Reading an Antibody Interface with a DUF4926 Protein

The starting design is an antibody Fv, a pair of heavy-chain and light-chain variable domains, modelled against the strands of a DUF4926 domain-containing protein from an Acidobacteriota bacterium.

Target sequence: MEIPSKVSIFNKTLEMKGKPGMLIAVNDTGGYYEVVMEVQQRNHTVLFPIGETVVIFNEAVPTIAADFEVER

Starting design: VH: QVQLVQSGAEVKKPGASVKVSCKASGYTFNYYLIHWVRQAPGQGLEWMGTIIPYFGATNYAQKFQGRVSMTRDTSTSTVYMELSSLRYEDTAVYYCARGDPILGPPLNGNPPLGEIYWGQGTLVTVSS VL: QSVLTQPASVSGSPGQSITISCTGTSSDVESYRHVSWYQQHPGKAPKLMIYEDDERASGVSSRFSGSKSGNTASLTISGLQAEDEADYYCFSSLRGLRYVFGGGTKLTVL

In silico complex, binder last:
């Protein structure tokens, strides 16, 4: 699993139907994905329960881009 | 509105442990981060760790790894911080602080990110 | 072990502008980091001034502004007033839900 990666998030309970984000961490012990998503036109870190969330990897983020701040 | 009410001041001897409680009200407890922050007399603010109530997961500052334990009770909307093997330099005011919404309905709007609501602080004094 | 470096003290005269810097090392620069600024008067709990690098908290004077460029965040106070004399802390989120305060800056108004 490449991190960070551009992803699409599916989660029925949280009503995510392919919402785009950047996966920046996986905490297996804590049971969540850490994803940067746009919330009300701002980037925000959102946590998704691993067992209830489908993550589709769209592309790996280039190493140079991974060193830059995500928010605009 | 949002309130974080902490347990009262404590006096402890070196080598003992202390457990501080923080009862949250006025918001949906599980969806927001809770930080623990301390400030020794005349010193700056020091982040100790964060608990994520929804998951019960924790992240601790390296300095406190092995000595700090943060837990929560979702039925009472309460978090706890326990610091063991106390030293004189652990004398400080300990704050719980509600951090960002991290999942769920609070993200349906324009939540103010980076906004922290502080508890009243708990003085822990370590003396012989 | 992440460190945010602030100057220990800054000073200014009433009506002047001053800037407080908050610098991480290059290893602490992360593309998703957000910086907040807190004001603390003696004996009081910290008060949020700026969040998300440049957003003023509710009720905070427009004399306070924040910015971030590369590895450095800045708090600027224009039209300096006596009540601005306080300690100022930057606070940042880091990868993996970790957080750090800067060492704090004492602002003196002369």
């Amino acid at each position: 699993m490449e991190i960070p990666s551009k992803v699409s998030i599916f989660n029925k309970t949280l009503e995510m139907k392919g919402k785009p984000g950047m996966l920046i961490a996986v905490n297996d012990t804590g049971g969540y994905y850490e994803v940067v998503m746009e919330v009300q036109q701002r980037n925000h870190t959102v946590l998704f329960p691993i067992g209830e969330t489908v993550v589709i990897f769209n592309e790996a983020v280039p190493t140079i881009a991974a060193d830059f701040e995500v928010e605009r | 509105q949002v309130q974080l009410v902490q347990s009262g001041a404590e006096v402890k001897k070196p080598g003992a442990s202390v457990k501080v409680s923080c009862k949250a009200s006025g918001y949906t407890f599980n969806y927001y981060l809770i930080h623990w922050v301390r400030q020794a007399p005349g010193q700056g603010l020091e982040w100790m760790g964060t608990i994520i109530p929804y998951f019960g997961a924790t992240n601790y500052a390296q300095k406190f790894q092995g000595r700090v334990s943060m837990t929560r009770d979702t039925s009472t909307s309460t978090v706890y911080m326990e610091l063991s093997s106390l030293r004189y330099e652990d004398t400080a005011v300990y704050y719980c602080a509600r951090g960002d919404p991290i999942l769920g309905p609070p993200l349906n709007g324009n939540p103010p990110l980076g906004e922290i609501y502080w508890g009243q602080g708990t003085l822990v004094t370590v003396s012989s | 072990q992440s460190v945010l470096t602030q100057p220990a003290s800054v000073s200014g005269s009433p009506g002047q502008s001053i800037t407080i810097s908050c610098t991480g090392t290059s290893s602490d620069v992360e593309s998703y980091r957000h910086v907040s600024w807190y004001q603390q008067h003696p004996g009081k709990a910290p008060k949020l001034m700026i969040y998300e690098d440049d957003e003023r908290a509710s009720g905070v004077s427009s004399r306070f502004s924040g910015s971030k460029s590369g590895n450095t965040a800045s708090l600027t106070i224009s039209g300096l007033q006596a009540e601005d004399e306080a300690d100022y802390y930057c606070f940042s989120s880091l990868r993996g839900l970790r957080y750090v305060f800067g060492g704090g800056t004492k602002l003196t108004v002369l």

Every structure here is computed, and the effect of each swap is inferred from the predicted interface rather than measured. Residues are numbered sequentially along each chain, not by an antibody convention.

The long CDR-H3 loop lies along the target strand running from H44 to L47, with heavy-chain P101 and I102 making hydrogen bonds through their backbones. Heavy-chain I52 and F55 and light-chain L97 gather around a hydrophobic patch formed by target Y32, L47 and P49. Light-chain Y32 covers target I24 and V36, while light-chain E52 and E55 form salt bridges with target R42. Each mutant is made from the best design so far, called the parent.

Q: Heavy-chain I52 rests against target Y32 and L47. Is the I52→W mutant worth synthesizing if my goal is tighter binding?

A: No, it is predicted to bind worse. The mutant cannot be placed reliably on the target, so its contacts are unknown. Tryptophan may be too bulky for the space isoleucine fills.

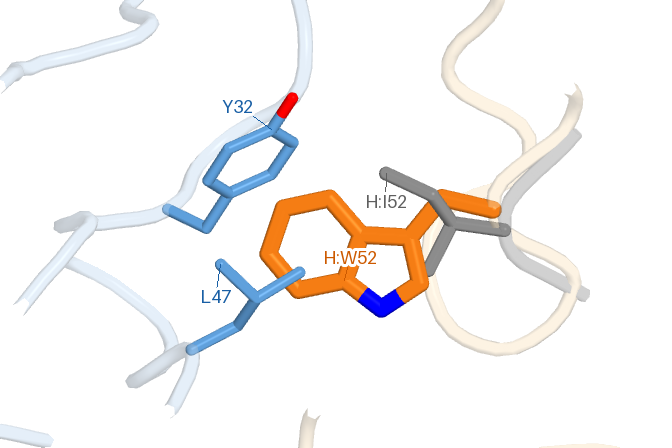
Heavy-chain I52→W is laid onto the parent's pose near target Y32 and L47, with the old side chain gray, the new one orange and target residues blue. Each close-up shows one of several predicted models, with close polar atoms joined by dashes; the description keeps to bonds found in a majority of the models.

Q: Heavy-chain F55 covers target Y32, L47 and P49, light-chain E30 has no lasting partner, and light-chain L97 meets target Y32, E34 and L47. If the binder carried heavy-chain F55→S / light-chain E30→T / light-chain L97→I, would its predicted binding get stronger?

A: No, it is expected to weaken instead, and no dependable arrangement emerges. Taking an aromatic ring off the hydrophobic patch is a plausible cause, though the other swaps may contribute.

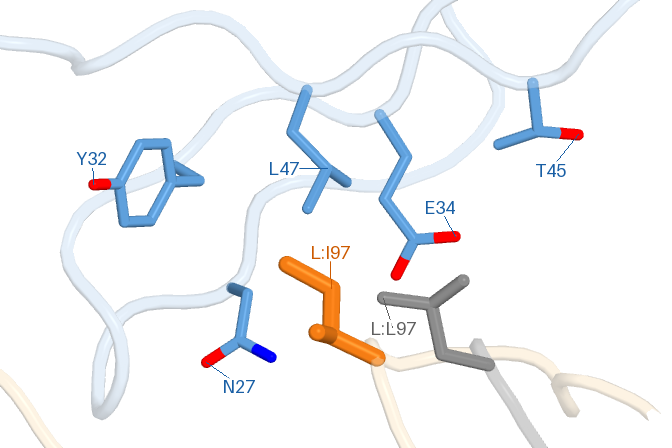
Light-chain L97→I is shown with target Y32, E34 and L47.

Q: Heavy-chain F55 lies on the hydrophobic patch, and light-chain Y32 on target I24 and V36. What's the predicted binding outcome of heavy-chain F55→M / light-chain Y32→I?

A: A computed reduction, with the binder's position left uncertain. Both replacements are hydrophobic, which suggests that at least one site needs the broad, flat shape of a ring as well.

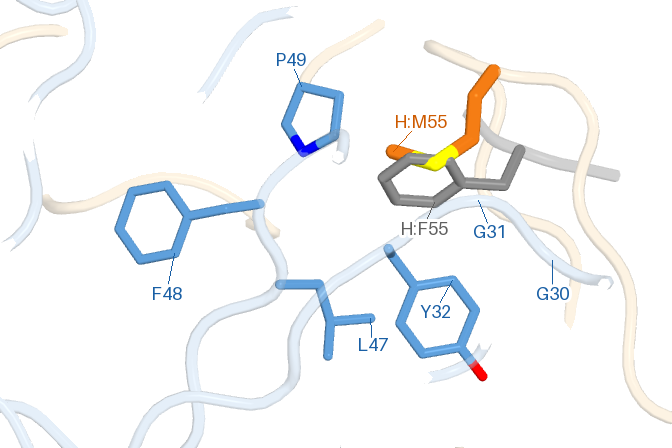
Heavy-chain F55→M is shown with target Y32, L47 and P49.

Q: I need a binder at least as good as the parent, where heavy-chain G104 just grazes target L14. Does G104→D clear that bar?

A: No, the prediction falls short. The binder shifts, and light-chain E52 gains a hydrogen bond to target H44, but the aspartate only brushes target L14, M16, V39 and V46. These nonpolar neighbours probably offer its charge a poor substitute for water.

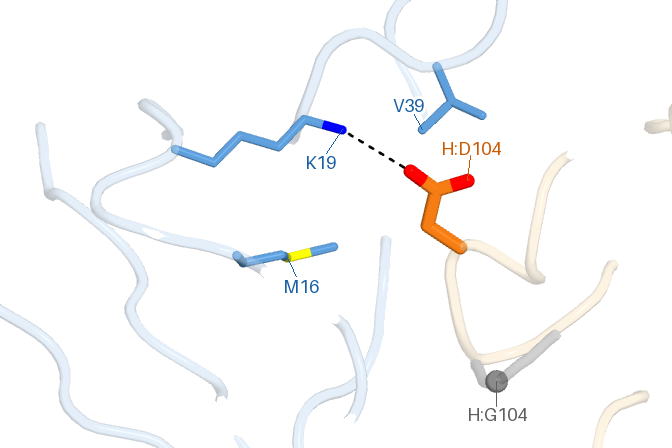
Heavy-chain G104→D is shown near target M16, K19 and V39, with the parent laid onto the new pose.

Q: Heavy-chain A57 skims target G30 and Y32, heavy-chain L113 leans on target H44, and light-chain D53 makes no consistent contact. Does heavy-chain A57→I / heavy-chain L113→I / light-chain D53→N retain less predicted affinity than the parent?

A: Yes, it is predicted to retain far less. There is no trustworthy complex to inspect. Crowding at heavy-chain 57 or a poorer fit against target H44 could be responsible.

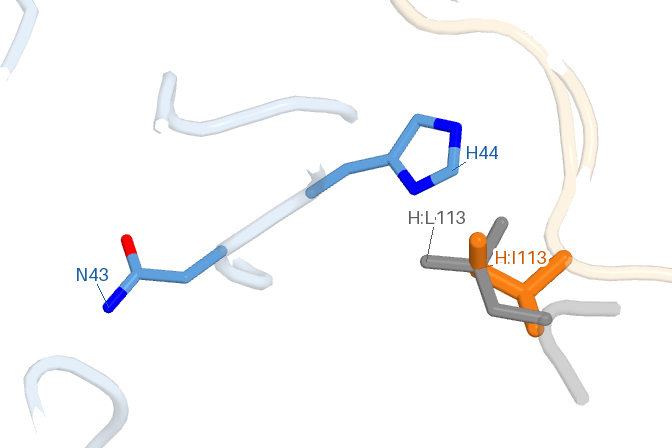
Heavy-chain L113→I is laid onto the parent's pose beside target N43 and H44.

Q: Heavy-chain I52 and F55 share target Y32 and L47, while heavy-chain P105 has no regular partner. Is I52→L / F55→S / P105→L predicted to bind less or more avidly than the parent?

A: Less avidly, as modelled. In a shifted pose, heavy-chain L52 keeps target Y32 but loses L47, the serine hydrogen-bonds to the backbone of target G30, and heavy-chain L105 grazes target L14. Contacts with target Q40 and a salt bridge to R42 disappear. New packing elsewhere, against target P49 and H44, apparently cannot make up for these losses.

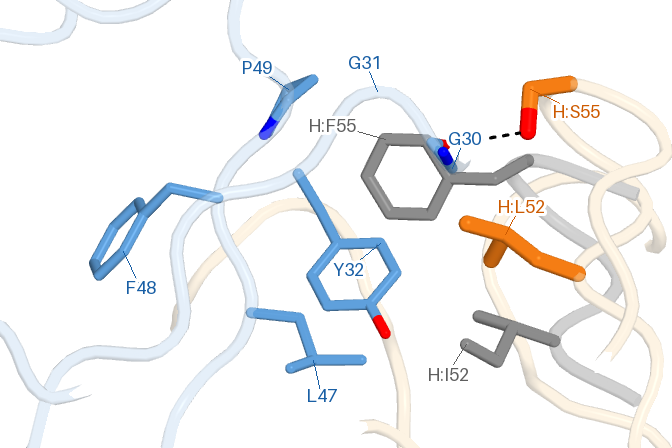
Heavy-chain I52→L / F55→S is shown with target G30, Y32, L47 and P49.

Q: Heavy-chain P111, in CDR-H3, makes only glancing contact with target V39 and Q40. Is P111→A worth synthesizing for tighter binding?

A: Yes, likely worth it, since predicted binding improves. The alanine's backbone hydrogen-bonds to target Q40, while heavy-chain N110 stops resting against that residue. Replacing proline frees a backbone NH and relaxes the loop's geometry, either of which could allow the new bond. This mutant becomes the parent.

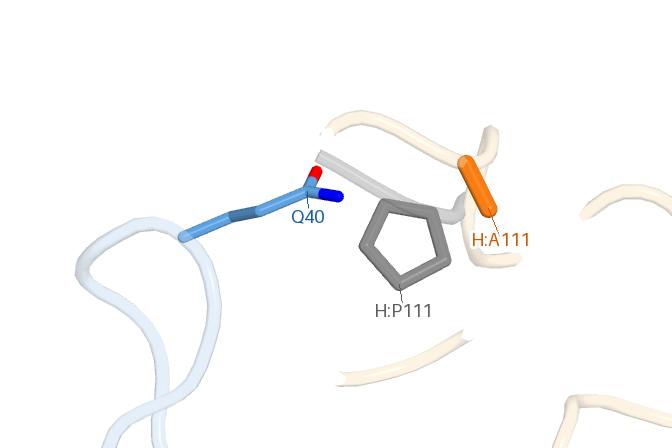
Heavy-chain P111→A is shown beside target Q40, with the earlier binder laid onto the new pose.

Q: In this parent, heavy-chain F55 covers target G31, Y32, L47 and P49, and light-chain D54 and E55 both form salt bridges with target R42. Would heavy-chain F55→W / light-chain D54→Y / light-chain E55→N strengthen predicted binding?

A: No, it is expected to weaken greatly. The binder moves, and the tryptophan reaches target Y32, P49 and the G30 backbone but misses L47, as does heavy-chain I52. The tyrosine lies against target R42, while the asparagine finds no stable partner. Losing both salt bridges and some cover over target L47 probably adds up.

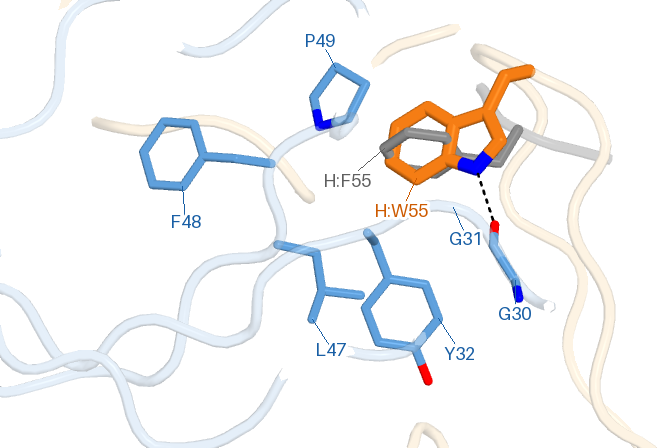
Heavy-chain F55→W is shown with target G30, Y32, L47 and P49.

Q: Heavy-chain F55 sits on the hydrophobic patch, and light-chain E55 pairs with target R42. What's the computed binding outcome of heavy-chain F55→V / light-chain E55→Y?

A: A large predicted reduction. The valine scarcely reaches target G30 and P49, and the tyrosine replaces a salt bridge with packing against target R42. As the pose changes, heavy-chain Y54 picks up target E52, but light-chain L97 leaves target L47. Valine may be too short to hold the patch, although both swaps could matter.

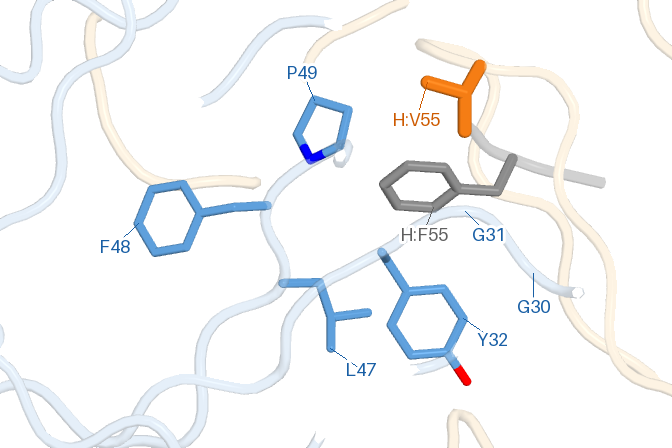
Heavy-chain F55→V is shown with target G30, L47 and P49.

Q: I need to at least match the parent, whose heavy-chain F55 spans target G31, Y32, L47 and P49. Does F55→S on its own clear that bar?

A: No, it is predicted to fall far short, and the binder finds no convincing placement. Here the serine swap is isolated, so it is enough to do the damage. A small polar group presumably leaves the patch uncovered.

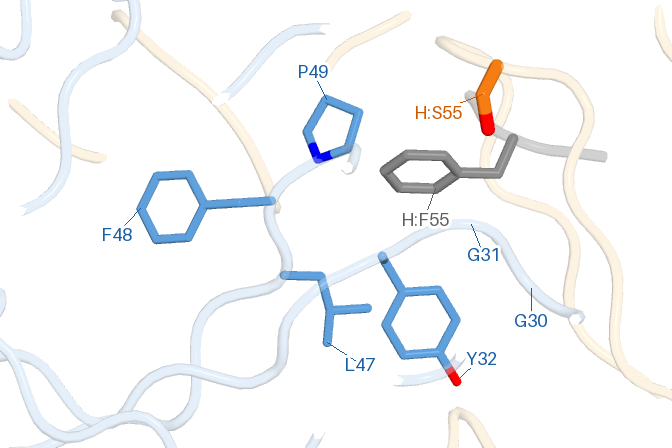
Heavy-chain F55→S is shown with target G31, Y32, L47 and P49.

Q: Heavy-chain A57 lightly meets target G30 and Y32, while heavy-chain L103 and L107 press on target L47 and V46, respectively. Does A57→L / L103→V / L107→F retain less modelled affinity than the parent?

A: Yes, much less is predicted, and the geometry is unresolved. All three swaps stay nonpolar while changing size, so poor fit is a reasonable guess, but no single swap can be blamed.

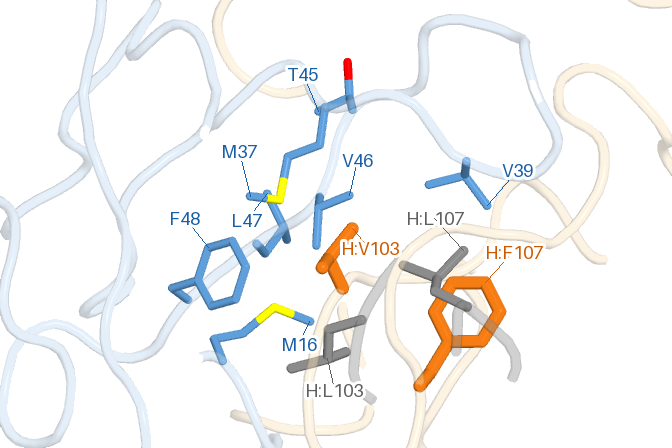
Heavy-chain L103→V / L107→F is laid onto the parent's pose near target V39, V46 and L47.

Q: Heavy-chain N59, in CDR-H2, only just reaches target Y32. May I ask whether N59→W is expected to bind less or more avidly than the parent?

A: Far less avidly, by the prediction. No reliable structure results, and losing so faint a contact does not explain the drop. There may be no room for a large ring beside target Y32.

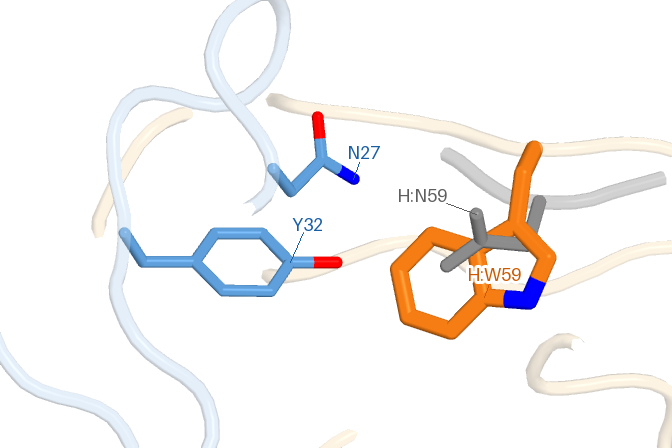
Heavy-chain N59→W is laid onto the parent's pose near target N27 and Y32.

Q: Heavy-chain I52 contacts target Y32 and L47, light-chain Y32 covers target I24 and V36, and light-chain R95 brushes target I24. Is heavy-chain I52→F / light-chain Y32→K / light-chain R95→I worth making for tighter binding?

A: No, it is predicted to bind much worse. The phenylalanine keeps only target L47, and the new isoleucine still brushes target I24. In an altered pose, the lysine forms a salt bridge with target E38 and a backbone hydrogen bond with N43. Light-chain E55 loses its bridge to target R42, and light-chain L97 leaves target Y32. The new polar contacts seem a poor trade for the original fit.

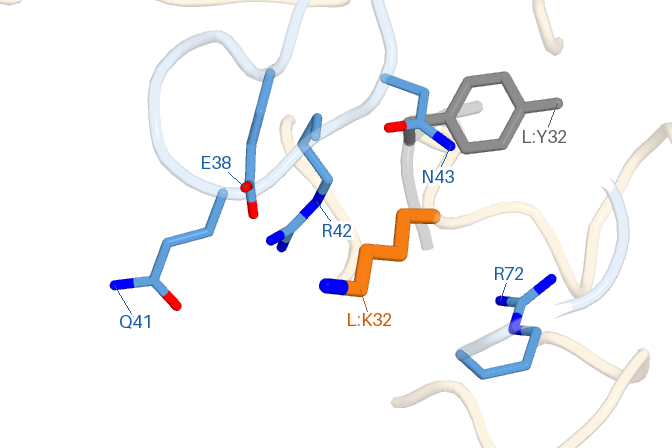
Light-chain Y32→K is shown near target E38, R42 and N43, with the parent laid onto the new pose.

Q: Light-chain H34, in CDR-L1, hydrogen-bonds to the backbone of target N43. If the binder carried H34→Y, would its predicted binding get stronger?

A: No, it is expected to stay about the same. The pose shifts, and tyrosine keeps the hydrogen bond while also lying against target R42. It appears to do histidine's job, with no clear gain from the extra contact. The parent is unchanged.

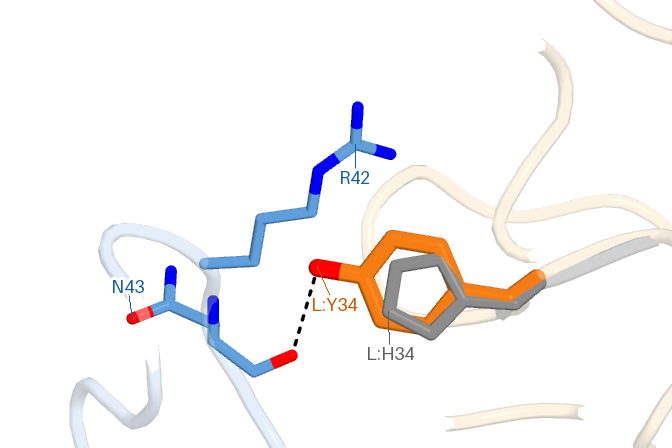
Light-chain H34→Y is shown beside target R42 and N43, with the parent laid onto the new pose.

Q: The ring of heavy-chain F55 lies across target G31, Y32, L47 and P49. What's the predicted binding outcome of F55→V alone?

A: A steep computed reduction, without a well-defined complex. Valine is therefore costly even with light-chain E55 intact. Its short, branched side chain probably cannot span the surface that phenylalanine covers.

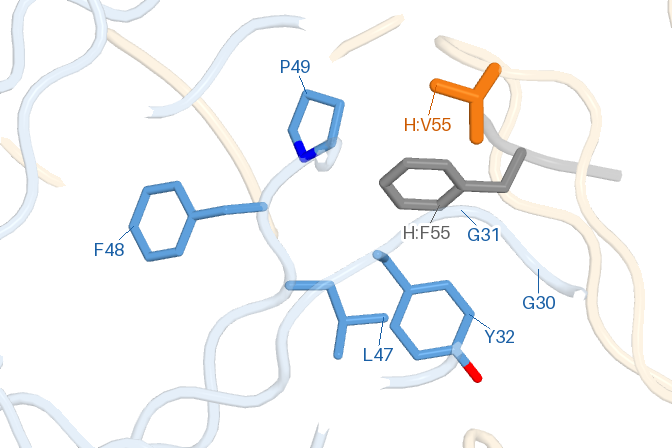
Heavy-chain F55→V is shown with target G31, Y32, L47 and P49.

Q: I still need a binder as good as the parent, with its heavy-chain F55 on the hydrophobic patch. Does F55→Q clear that bar?

A: No, the prediction misses it by a wide margin. Glutamine hydrogen-bonds to the backbone of target G30, and the binder moves. Despite gains at target E52 and P49, target L47 loses its packing with heavy-chain I52 and light-chain L97 and its backbone bond with heavy-chain I102. This suggests that phenylalanine also helps keep its neighbours in position.

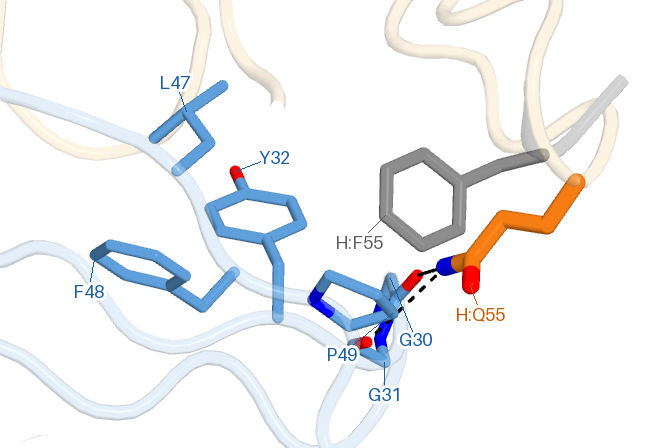
Heavy-chain F55→Q is shown with target G30, Y32, L47 and P49.

Q: The backbone of heavy-chain G109 hydrogen-bonds to target Q40, and light-chain G96 skims target E34. Does heavy-chain G109→E / light-chain G96→H retain less predicted affinity than the parent?

A: No, it is predicted to hold more. The pose adjusts and the glutamate has no lasting contact, while the histidine rests against target E34 and hydrogen-bonds to it. A donor reaching that acidic side chain is the more visible explanation, though neither swap is tested alone. Both carry forward into the new parent.

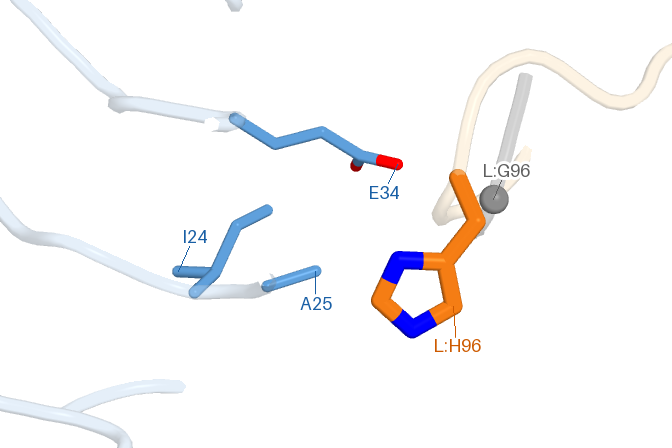
Light-chain G96→H is shown near target I24, A25 and E34, with the earlier binder laid onto the new pose.

Q: Heavy-chain G104 grazes target L14, light-chain H34 meets target H44 and the N43 backbone, and light-chain E55 pairs with target R42. Is heavy-chain G104→P / light-chain H34→Y / light-chain E55→L predicted to bind less or more avidly than the parent?

A: More avidly, as modelled. The binder resettles with the proline nestled among target L14, M16, V46 and F48, and heavy-chain P105 joins it against target L14. The tyrosine keeps the bond to target N43, and both it and the leucine lie against target R42. Proline's nonpolar ring plausibly suits a site where aspartate fares poorly, and it may stiffen the loop. The credit cannot be divided, however, and all three swaps are kept.

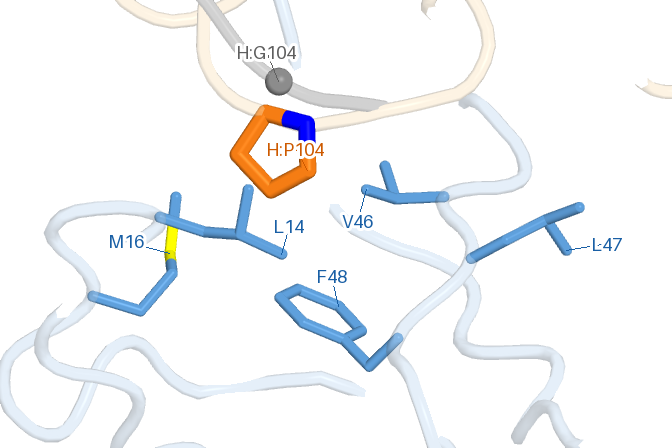
Heavy-chain G104→P is shown with target L14, M16, V46 and F48.

That mutant is the best design overall, with a confidently modelled interface and far better predicted binding than the start. It carries heavy-chain G104→P / G109→E / P111→A and light-chain H34→Y / E55→L / G96→H.

Final design: VH: QVQLVQSGAEVKKPGASVKVSCKASGYTFNYYLIHWVRQAPGQGLEWMGTIIPYFGATNYAQKFQGRVSMTRDTSTSTVYMELSSLRYEDTAVYYCARGDPILPPPLNENAPLGEIYWGQGTLVTVSS VL: QSVLTQPASVSGSPGQSITISCTGTSSDVESYRYVSWYQQHPGKAPKLMIYEDDLRASGVSSRFSGSKSGNTASLTISGLQAEDEADYYCFSSLRHLRYVFGGGTKLTVL

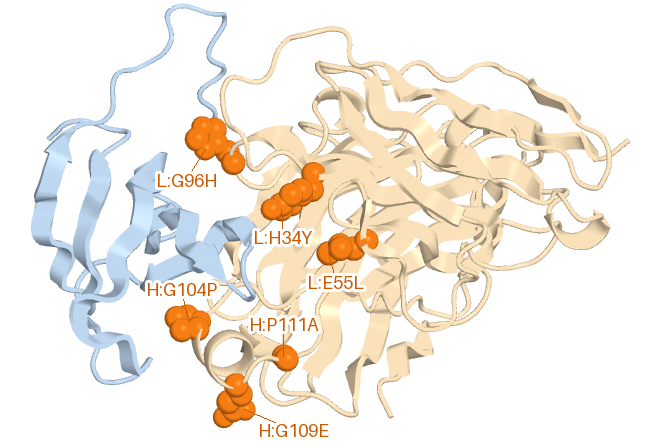
The whole final complex shows the target in pale blue and the binder in pale orange, with side chains that differ from the start as orange spheres.

The predictions favor, above all, a close hydrophobic fit over target Y32, L47 and P49. Phenylalanine at heavy-chain 55 has the clearest support, flanked by heavy-chain I52 and light-chain L97, with the heavy-chain I102 backbone bonded to target L47. In CDR-H3 they favor alanine at heavy-chain 111, whose backbone reaches target Q40, and, as part of a combined change, proline at heavy-chain 104 against target L14, M16, V46 and F48.

Around target R42, the favored design mixes charge with packing: light-chain E52 and D54 supply salt bridges, while light-chain Y34 and L55 lie against the arginine. Light-chain Y32 keeps its ring on target I24 and V36. The role of light-chain H96 is less certain, since its bond to target E34 is not among the final design's main contacts.

The predictions argue against small or polar side chains at heavy-chain 55, tryptophan at heavy-chain 52 or 59, and a negative charge at heavy-chain 104. They also disfavor new hydrogen bonds that come at the cost of uncovering the hydrophobic patch.